# Fitting a nanobody to a helical face of tryptophan synthase

How do you grip a few leucines on a surface crowded with charge? Covering hydrophobic side chains is favorable, but stripping water from their charged neighbors costs energy unless the binder supplies new partners. That is the problem at this site on tryptophan synthase from Hippea. Every structure and every effect on binding described here is computed rather than measured.

The target sequence: MCRIGIYLVCNYPNRDRFLDAVEMCNRYGIDFLEIGLPFSDPTADGDVIEKVSTETLKRYSMSDFLDSTRLTRQLFKGKLYIMTYANIVFSYGIDKFACDLGFIDGLILADVPYREANRFKKPLSKKGIGFVHFATPESRQKELERLKKDANDFIYFVSIRGTTGGRFHLDDETKEKLAYLKGAKHGVILGFGIRNRSDIEKACRYADGVVIGTAAVEAVNGNFEAFLLSLKG

The starting nanobody: QVQLVESGGGLVQAGGSLRLSCTASGRTDGIAVMAWFRQAPGKEREFLATVRVDDGDTYYMDSVKGRFTISRDKGKNTVYLQMDSLKPEDTAVYYCTAVRVGGGKALYWGQGTQVTVSS

Predicted structure:
């Protein structure tokens, strides 16, 4: 079973459109959501998501984002992940964050490498919140072995290199690493280059699921329902 | 358009109870979630509790869990907040909200009702 996830920026393009998109994801059977909390210094985001985050921060506070996340939990019955940065969680307080957002299924910290994760994983696991680790085409075999052993949620396979013309492509080395990671307890999710159903079908041969990011963020400002329909076969 | 009207606020002594109600009118046929928020003087708006319309599932923030109960009258588009064991720190304006799906504007707010808890 290949899982389909959608990444949305919290309250983008505005709160009303965001909440409506969340409900559509639920109605159209999306397996999980990643909700990105906008951040003033996003170091791991691509150009589109960086611009979107900057614009959204002009309109909404952290309290607004957290309120929308709580409403999202009630609108969306699938797995719910928050994507953010370490300093936001530190500023909030790690234990307080885990307590106040105890309804989420997992946390994705874009700037936290594997060896720095334990300080987050312990408080999160007390509330049943998974911690998502990253793998890349450049990850060494020893790193993949540690991820496969230690992961308590899916492994997020990402690439820091863009695709030419936005075209999805998996080279043989990437395919090998994905094949190795599919033995992981919670699976491997591919989080780059996926824009449409054809890309999903190709990726699902090698991964346990996909996340659609940039294409979803672009679509939410237009006909999001048509976009979701186009993803279903 | 959805309109939300709160009622039931007032002055109460610490340890007392109040029951707030909120009635939705207008285009209510797409309301998916109803919720309560509050805002104390000088503080940010605080989420309290929510109820999902289709199955009645509820969620509470820890600060009010066990003291506050959200419930819904299925036939009247009315949501309630029963507030027991009230404390002076519960003093705030309480807001009803609704999330309506499929219509462009999703999040609707009531005008609020004042709750004052004296020591």
């Amino acid at each position: 079973m290949c899982r389909i996830g959608i990444y949305l920026v919290c309250n983008y393009p505005n709160r009303d459109r965001f909440l409506d998109a969340v409900e559509m994801c639920n109605r159209y059977g999306i397996d999980f959501l990643e909700i990105g909390l906008p951040f003033s210094d996003p170091t791991a985001d691509g150009d589109v998501i960086e611009k979107v985050s900057t614009e959204t921060l002009k309109r909404y506070s952290m309290s607004d984002f957290l309120d929308s996340t709580r409403l999202t939990r009630q609108l969306f019955k699938g797995k719910l992940y928050i994507m953010t940065y370490a300093n936001i969680v530190f500023s909030y307080g790690i234990d307080k964050f885990a307590c106040d957002l105890g309804f989420i299924d997992g946390l994705i910290l874009a700037d936290v490498p594997y060896r720095e994760a334990n300080r987050f994983k312990k408080p999160l696991s007390k509330k049943g919140i998974g911690f998502v680790h990253f793998a890349t085409p450049e990850s060494r075999q020893k790193e993949l072995e540690r991820l496969k052993k230690d992961a308590n949620d899916f492994i997020y396979f990402v690439s820091i290199r863009g695709t030419t013309g936005g075209r999805f492509h998996l080279d043989d080395e990437t395919k090998e690493k994905l094949a190795y990671l599919k033995g992981a307890k919670h699976g491997v999710i591919l989080g780059f280059g996926i824009r449409n159903r054809s890309d999903i079908e190709k990726a699902c041969r090698y991964a346990d699921g996909v996340v659609i990011g940039t294409a979803a963020v672009e679509a939410v400002n237009g006909n999001f329902e048509a976009f979701l329909l186009s993803l279903k076969g | 358009q959805v309109q939300l009207v709160e009622s039931g606020g007032g002055l109460v002594q610490a340890g007392g109870s109040l029951r707030l109600s909120c009635t939705a009118s207008g285009r209510t046929d797409g309301i998916a979630v109803m919720a309560w928020f509050r805002q104390a003087p000088g503080k940010e708006r605080e989420f309290l509790a929510t109820v999902r319309v289709d199955d009645g599932d509820t969620y509470y923030m820890d600060s009010v869990k066990g003291r506050f109960t959200i419930s819904r009258d299925k036939g009247k588009n009315t949501v309630y907040l029963q507030m027991d064991s009230l404390k002076p720190e519960d003093t705030a304006v309480y807001y009803c909200t609704a999330v309506r799906v499929g219509g462009g504007k999703a999040l609707y707010w009531g005008q609020g009702t004042q709750v004052t808890v004296s020591s």

Numbering is sequential along each chain, with no antibody scheme applied. Mutations are always in the nanobody, and each mutant is built on and compared with the template, the best design so far.

## The leucine patch and its rim

What does V101L/A106S do in the CDR3 loop, where V101 rests against target E23 and A106 meets target D16 through packing and a backbone hydrogen bond? It is predicted to be very harmful. No reliable binding geometry emerges, so contacts cannot explain the result, though both new side chains need more room.

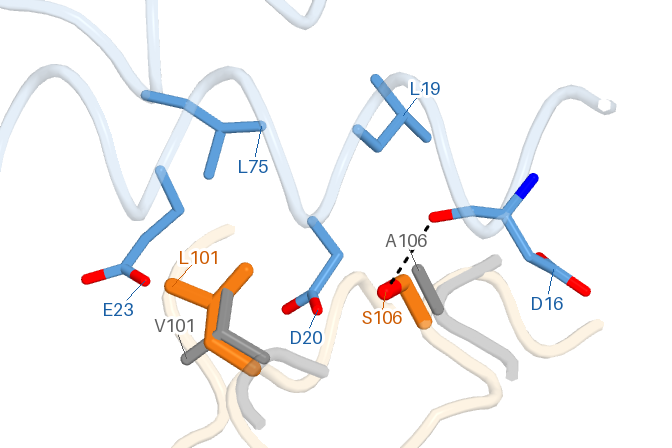
V101L/A106S near target D16, D20 and E23, with old side chains gray, new ones orange and target residues blue. These views use one predicted model apiece and draw its polar contacts as dashes; the discussion ignores those that don't recur across predictions.

How about A32S/V99L, given that A32 grazes target L75 and V99 nestles against target L19, L71 and L75? This mutant badly underperforms in silico, and its position on the target is uncertain. Leucine keeps the hydrophobic chemistry but may be too long for the patch; the serine could also contribute.

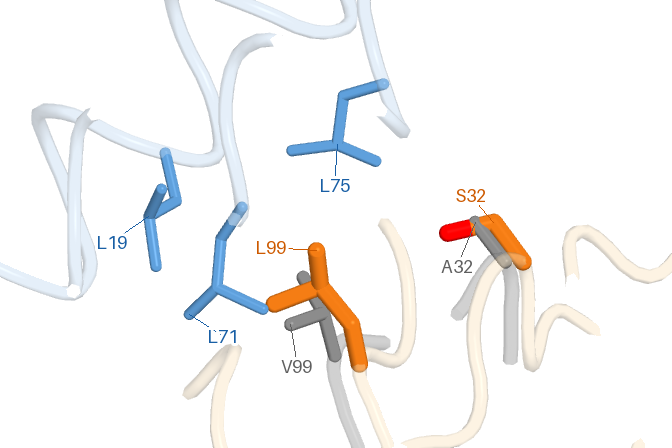
A32S/V99L beside target L19, L71 and L75.

What happens with V33T/R52H, when V33 lies against target Q74 and L75, and R52 contacts target Q74 and K77 while hydrogen-bonding to the Q74 backbone? The pair is predicted to be severely harmful. The modelled complex is unreliable, but threonine may put a hydroxyl against leucine, and histidine may fall short of the backbone that arginine reaches.

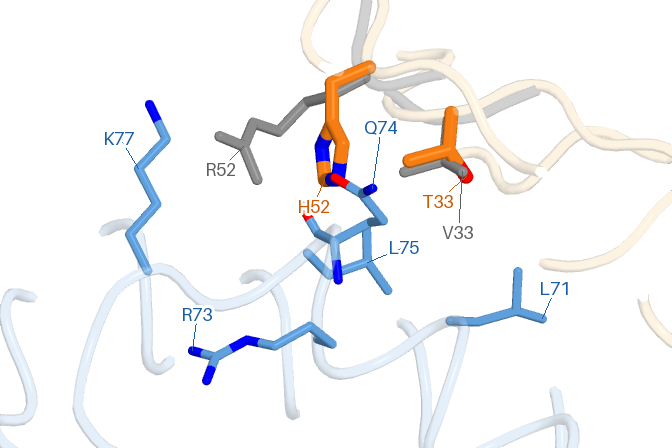
V33T/R52H laid onto the template's pose, near target Q74, L75 and K77.

Where does D55G/L107I lead, with D55 skimming target K77, and L107 leaning on target R15 while its backbone bonds to target D16? It underperforms by a wide margin in silico. G55 has no stable partner, while I107 keeps the old contacts and adds target L19 and L71. However, binder V99 loses L19, and binder D54 loses its salt bridge to K77. The new packing may come at the expense of more useful interactions.

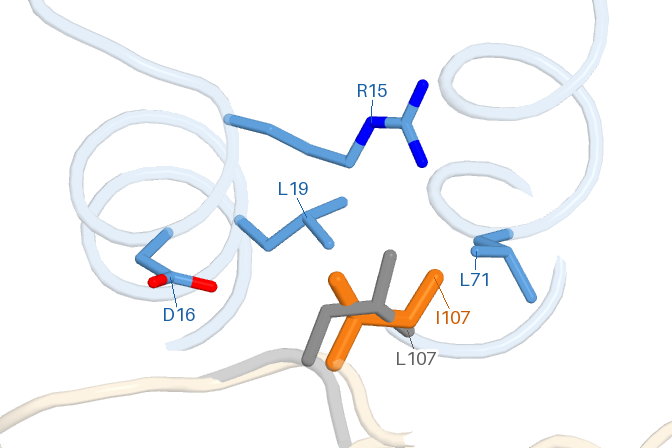
L107I among target R15, D16, L19 and L71.

What if V33N/A106M replaces both the valine on target Q74 and L75 and the alanine on target D16? The combination is predicted to be very harmful, and no trustworthy arrangement is found. Asparagine, like threonine, may be too polar beside L75, and methionine may crowd D16.

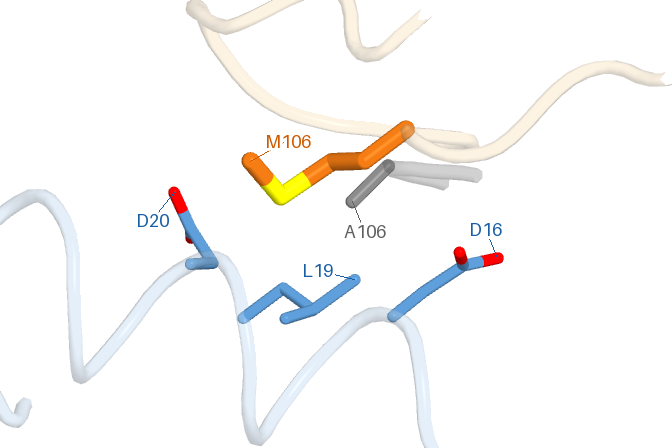
A106M near target D16, L19 and D20.

## The polar flanks around target D16 and Q74

How does T58S/K105N fare, when T58 only brushes target Q74 and K105 lies along target D16? It underperforms in silico. S58 stays marginal, N105 hardly reaches D16, and binder V99 loses target L19, although binder D57 gains a backbone hydrogen bond to Q74. Lysine's length and positive charge probably suit the acidic D16 better.

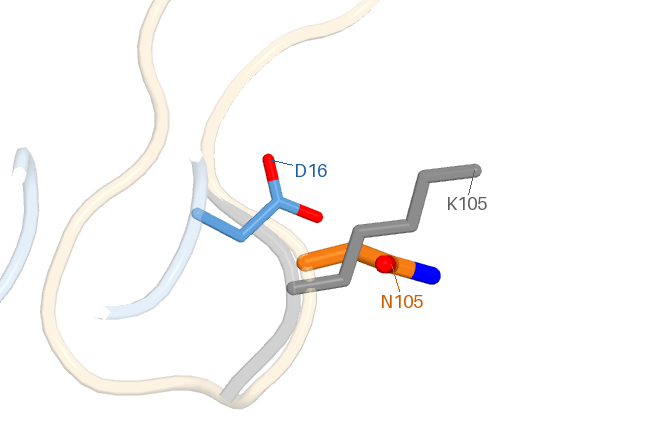
K105N next to target D16.

What comes of D54V/V99W, which changes the salt-bridge partner of target K77 and the valine on the three target leucines? It is predicted to be highly harmful, leaving no dependable picture of the complex. Valine cannot form a salt bridge, and tryptophan, like leucine earlier, may overfill position 99. Either could be responsible.

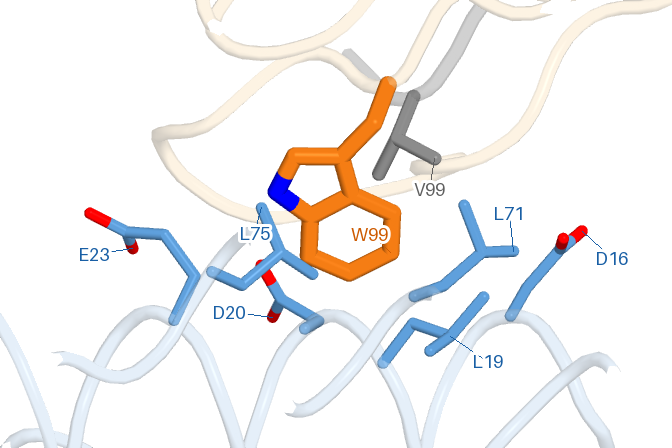
V99W with target L19, L71, L75 and nearby acidic residues.

What about D57E/G104A, at two positions that lightly touch target Q74 and D16, respectively? This mutant outperforms the starting design in silico and becomes the template. E57 makes a backbone hydrogen bond to Q74, while A104 remains at the fringe of D16. Glutamate may help position its loop and alanine may stiffen CDR3, but their contributions cannot be separated.

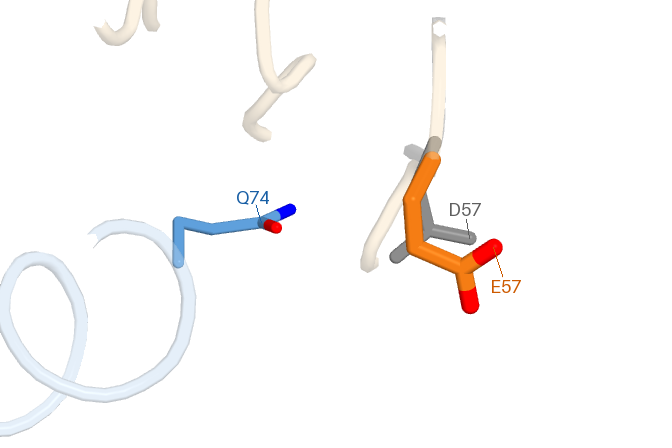
D57E beside target Q74.

How does the new template respond to T58E/A106E, with T58 at the edge of target Q74 and A106 held against target D16? The change is predicted to be very harmful. No clear binding mode remains, though a glutamate at 106 would plausibly be both cramped and repelled by target D16 and D20.

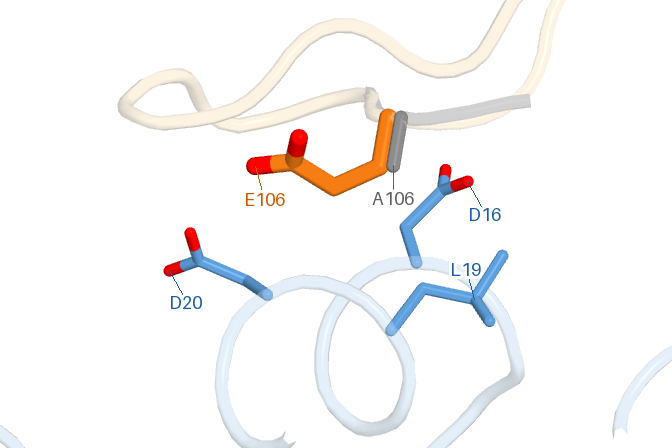
A106E near target D16, L19 and D20.

What follows from V51N/D54E, where V51 scarcely meets target Q74 and D54 pairs with target K77? The mutant underperforms in silico. E54 keeps the salt bridge, and binder R52 no longer sits close to K77's like charge, but binder E57 loses its backbone bond to Q74. A longer acid or a newly polar residue at 51 may shift the CDR2 loop.

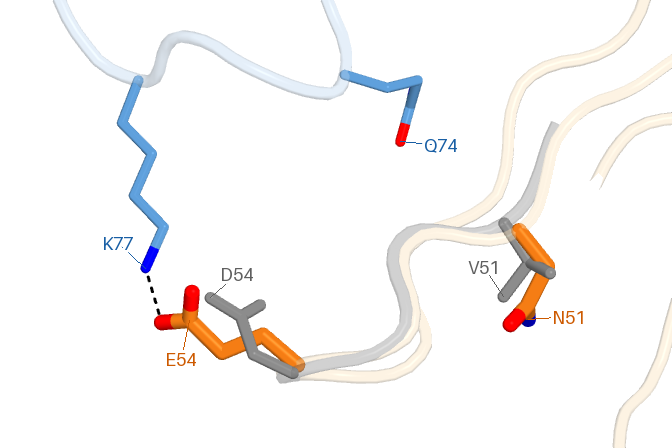
V51N/D54E with target Q74 and K77.

And D55L/A106V, which alters the glancing contact with target K77 and the alanine bonded to target D16? It underperforms heavily in silico. L55 finds no lasting contact, while V106 retains D16 and adds target D20. Binder E57 takes over the K77 salt bridge from D54, and binder L107 takes over target L19 from V99. Both mutants that replace D55 lose these same two original contacts, hinting that it helps organize the interface, though neither changes it alone.

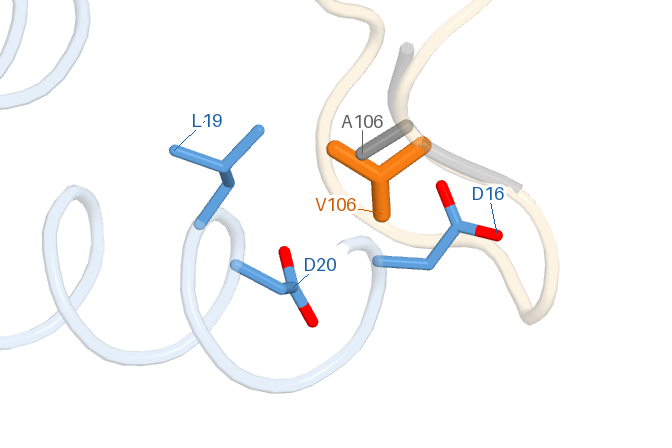
A106V beside target D16, L19 and D20.

What is the effect of K105L/A106G, at two neighbors that both rest on target D16? It is predicted to be strongly harmful, and the nanobody cannot be placed with confidence. Leucine removes a complementary charge, while glycine removes a methyl group and loosens the backbone. Alanine may offer the best fit at 106, although every replacement comes with a second mutation.

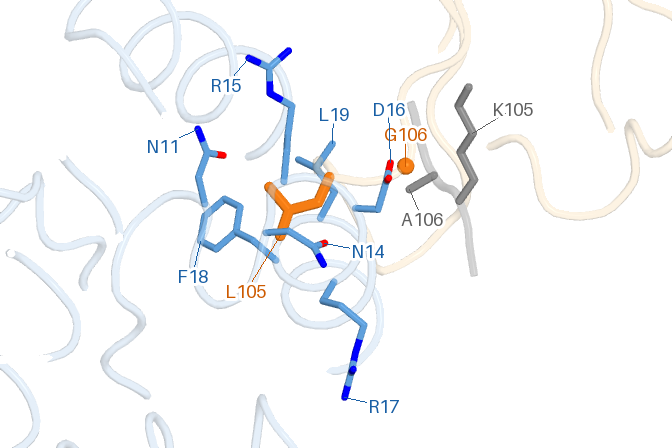
K105L/A106G laid onto the template's pose, around target R15, D16 and L19.

## From target L75 across to F103

What does V33W/Y59S bring, with V33 on target Q74 and L75 and Y59 against target F103? The mutant underperforms drastically in silico and gives no credible set of contacts. Tryptophan may be too bulky where threonine and asparagine seem too polar, and serine offers F103 little hydrophobic surface.

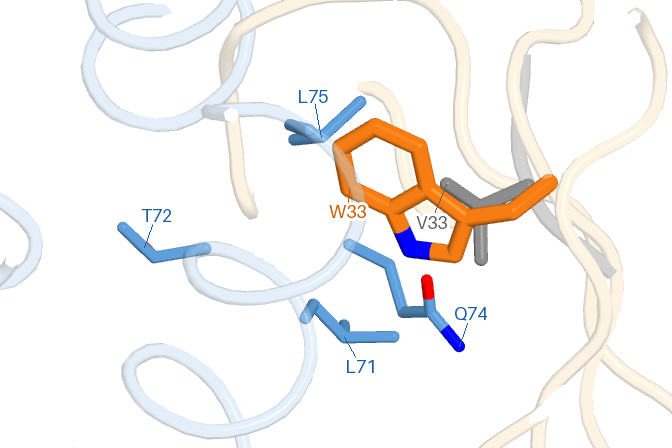
V33W laid onto the template's pose, near target L71, Q74 and L75.

How does E57R/Y59L compare, given E57's backbone bond to target Q74 and Y59's contact with target F103? It is predicted to be helpful and becomes the template. R57 keeps the backbone bond despite lying near the positive target R73, and L59 touches target R70 as well as F103. Binder T50 loses a hydrogen bond to Q74. Leucine may fit well between the ring and arginine's hydrocarbon stem, and a backbone bond can survive a charge reversal, but neither mutation can be credited alone.

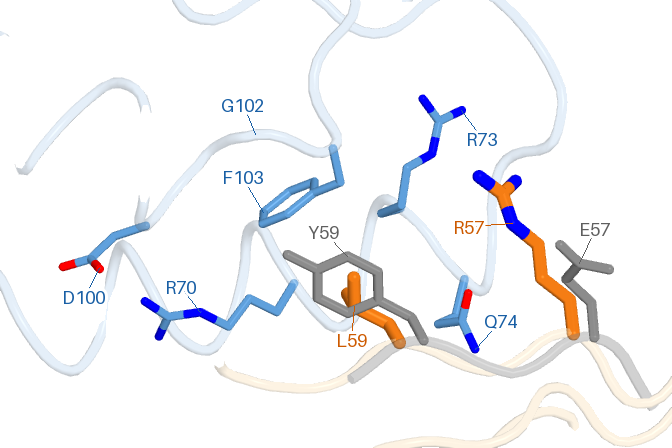
E57R/Y59L with target R70, R73, Q74 and F103.

## The interface as a whole

The best design carries D57R/Y59L/G104A relative to the start, which it far outperforms in silico, and its interface is predicted with confidence.

Its sequence: QVQLVESGGGLVQAGGSLRLSCTASGRTDGIAVMAWFRQAPGKEREFLATVRVDDGRTLYMDSVKGRFTISRDKGKNTVYLQMDSLKPEDTAVYYCTAVRVGGAKALYWGQGTQVTVSS

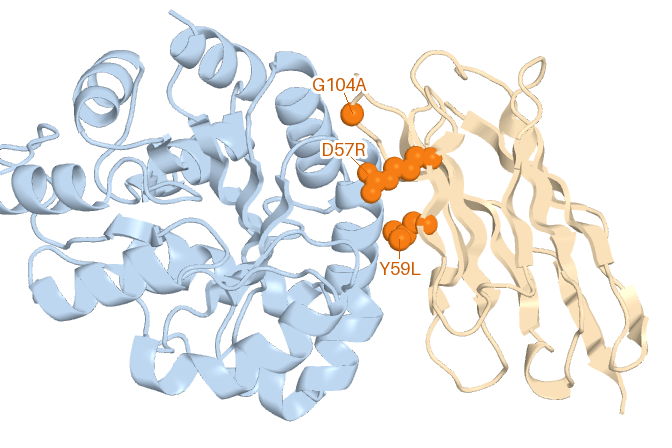
The final complex, with the target pale blue, the binder pale orange and side chains that differ from the start as orange spheres.

At the center, the predictions favor compact hydrophobic side chains: binder V99 on target L19, L71 and L75, and binder V33 on target Q74 and L75. On the acidic flank, they favor backbone hydrogen bonds from binder A106 and L107 to target D16 and from binder G102 to target D20, with a small alanine at 106 and a long, positive lysine at 105.

On the other flank, the favored design holds target Q74 with binder R52 and a backbone bond from position 57, which accepts either charge. Binder D54 supplies a short acid for target K77, and binder L59 a hydrophobic surface for target R70 and F103. In the framework, F37 meets target D67, F47 and M61 cover target R70, and R45 pairs with target D64.

Because the mutations come in pairs, the cautions are inferences. The predictions argue against extra bulk at 99, polar or bulky residues at 33, and replacing D55 or A106. They also discourage adding contacts at the price of those that binder V99 and D54 already make.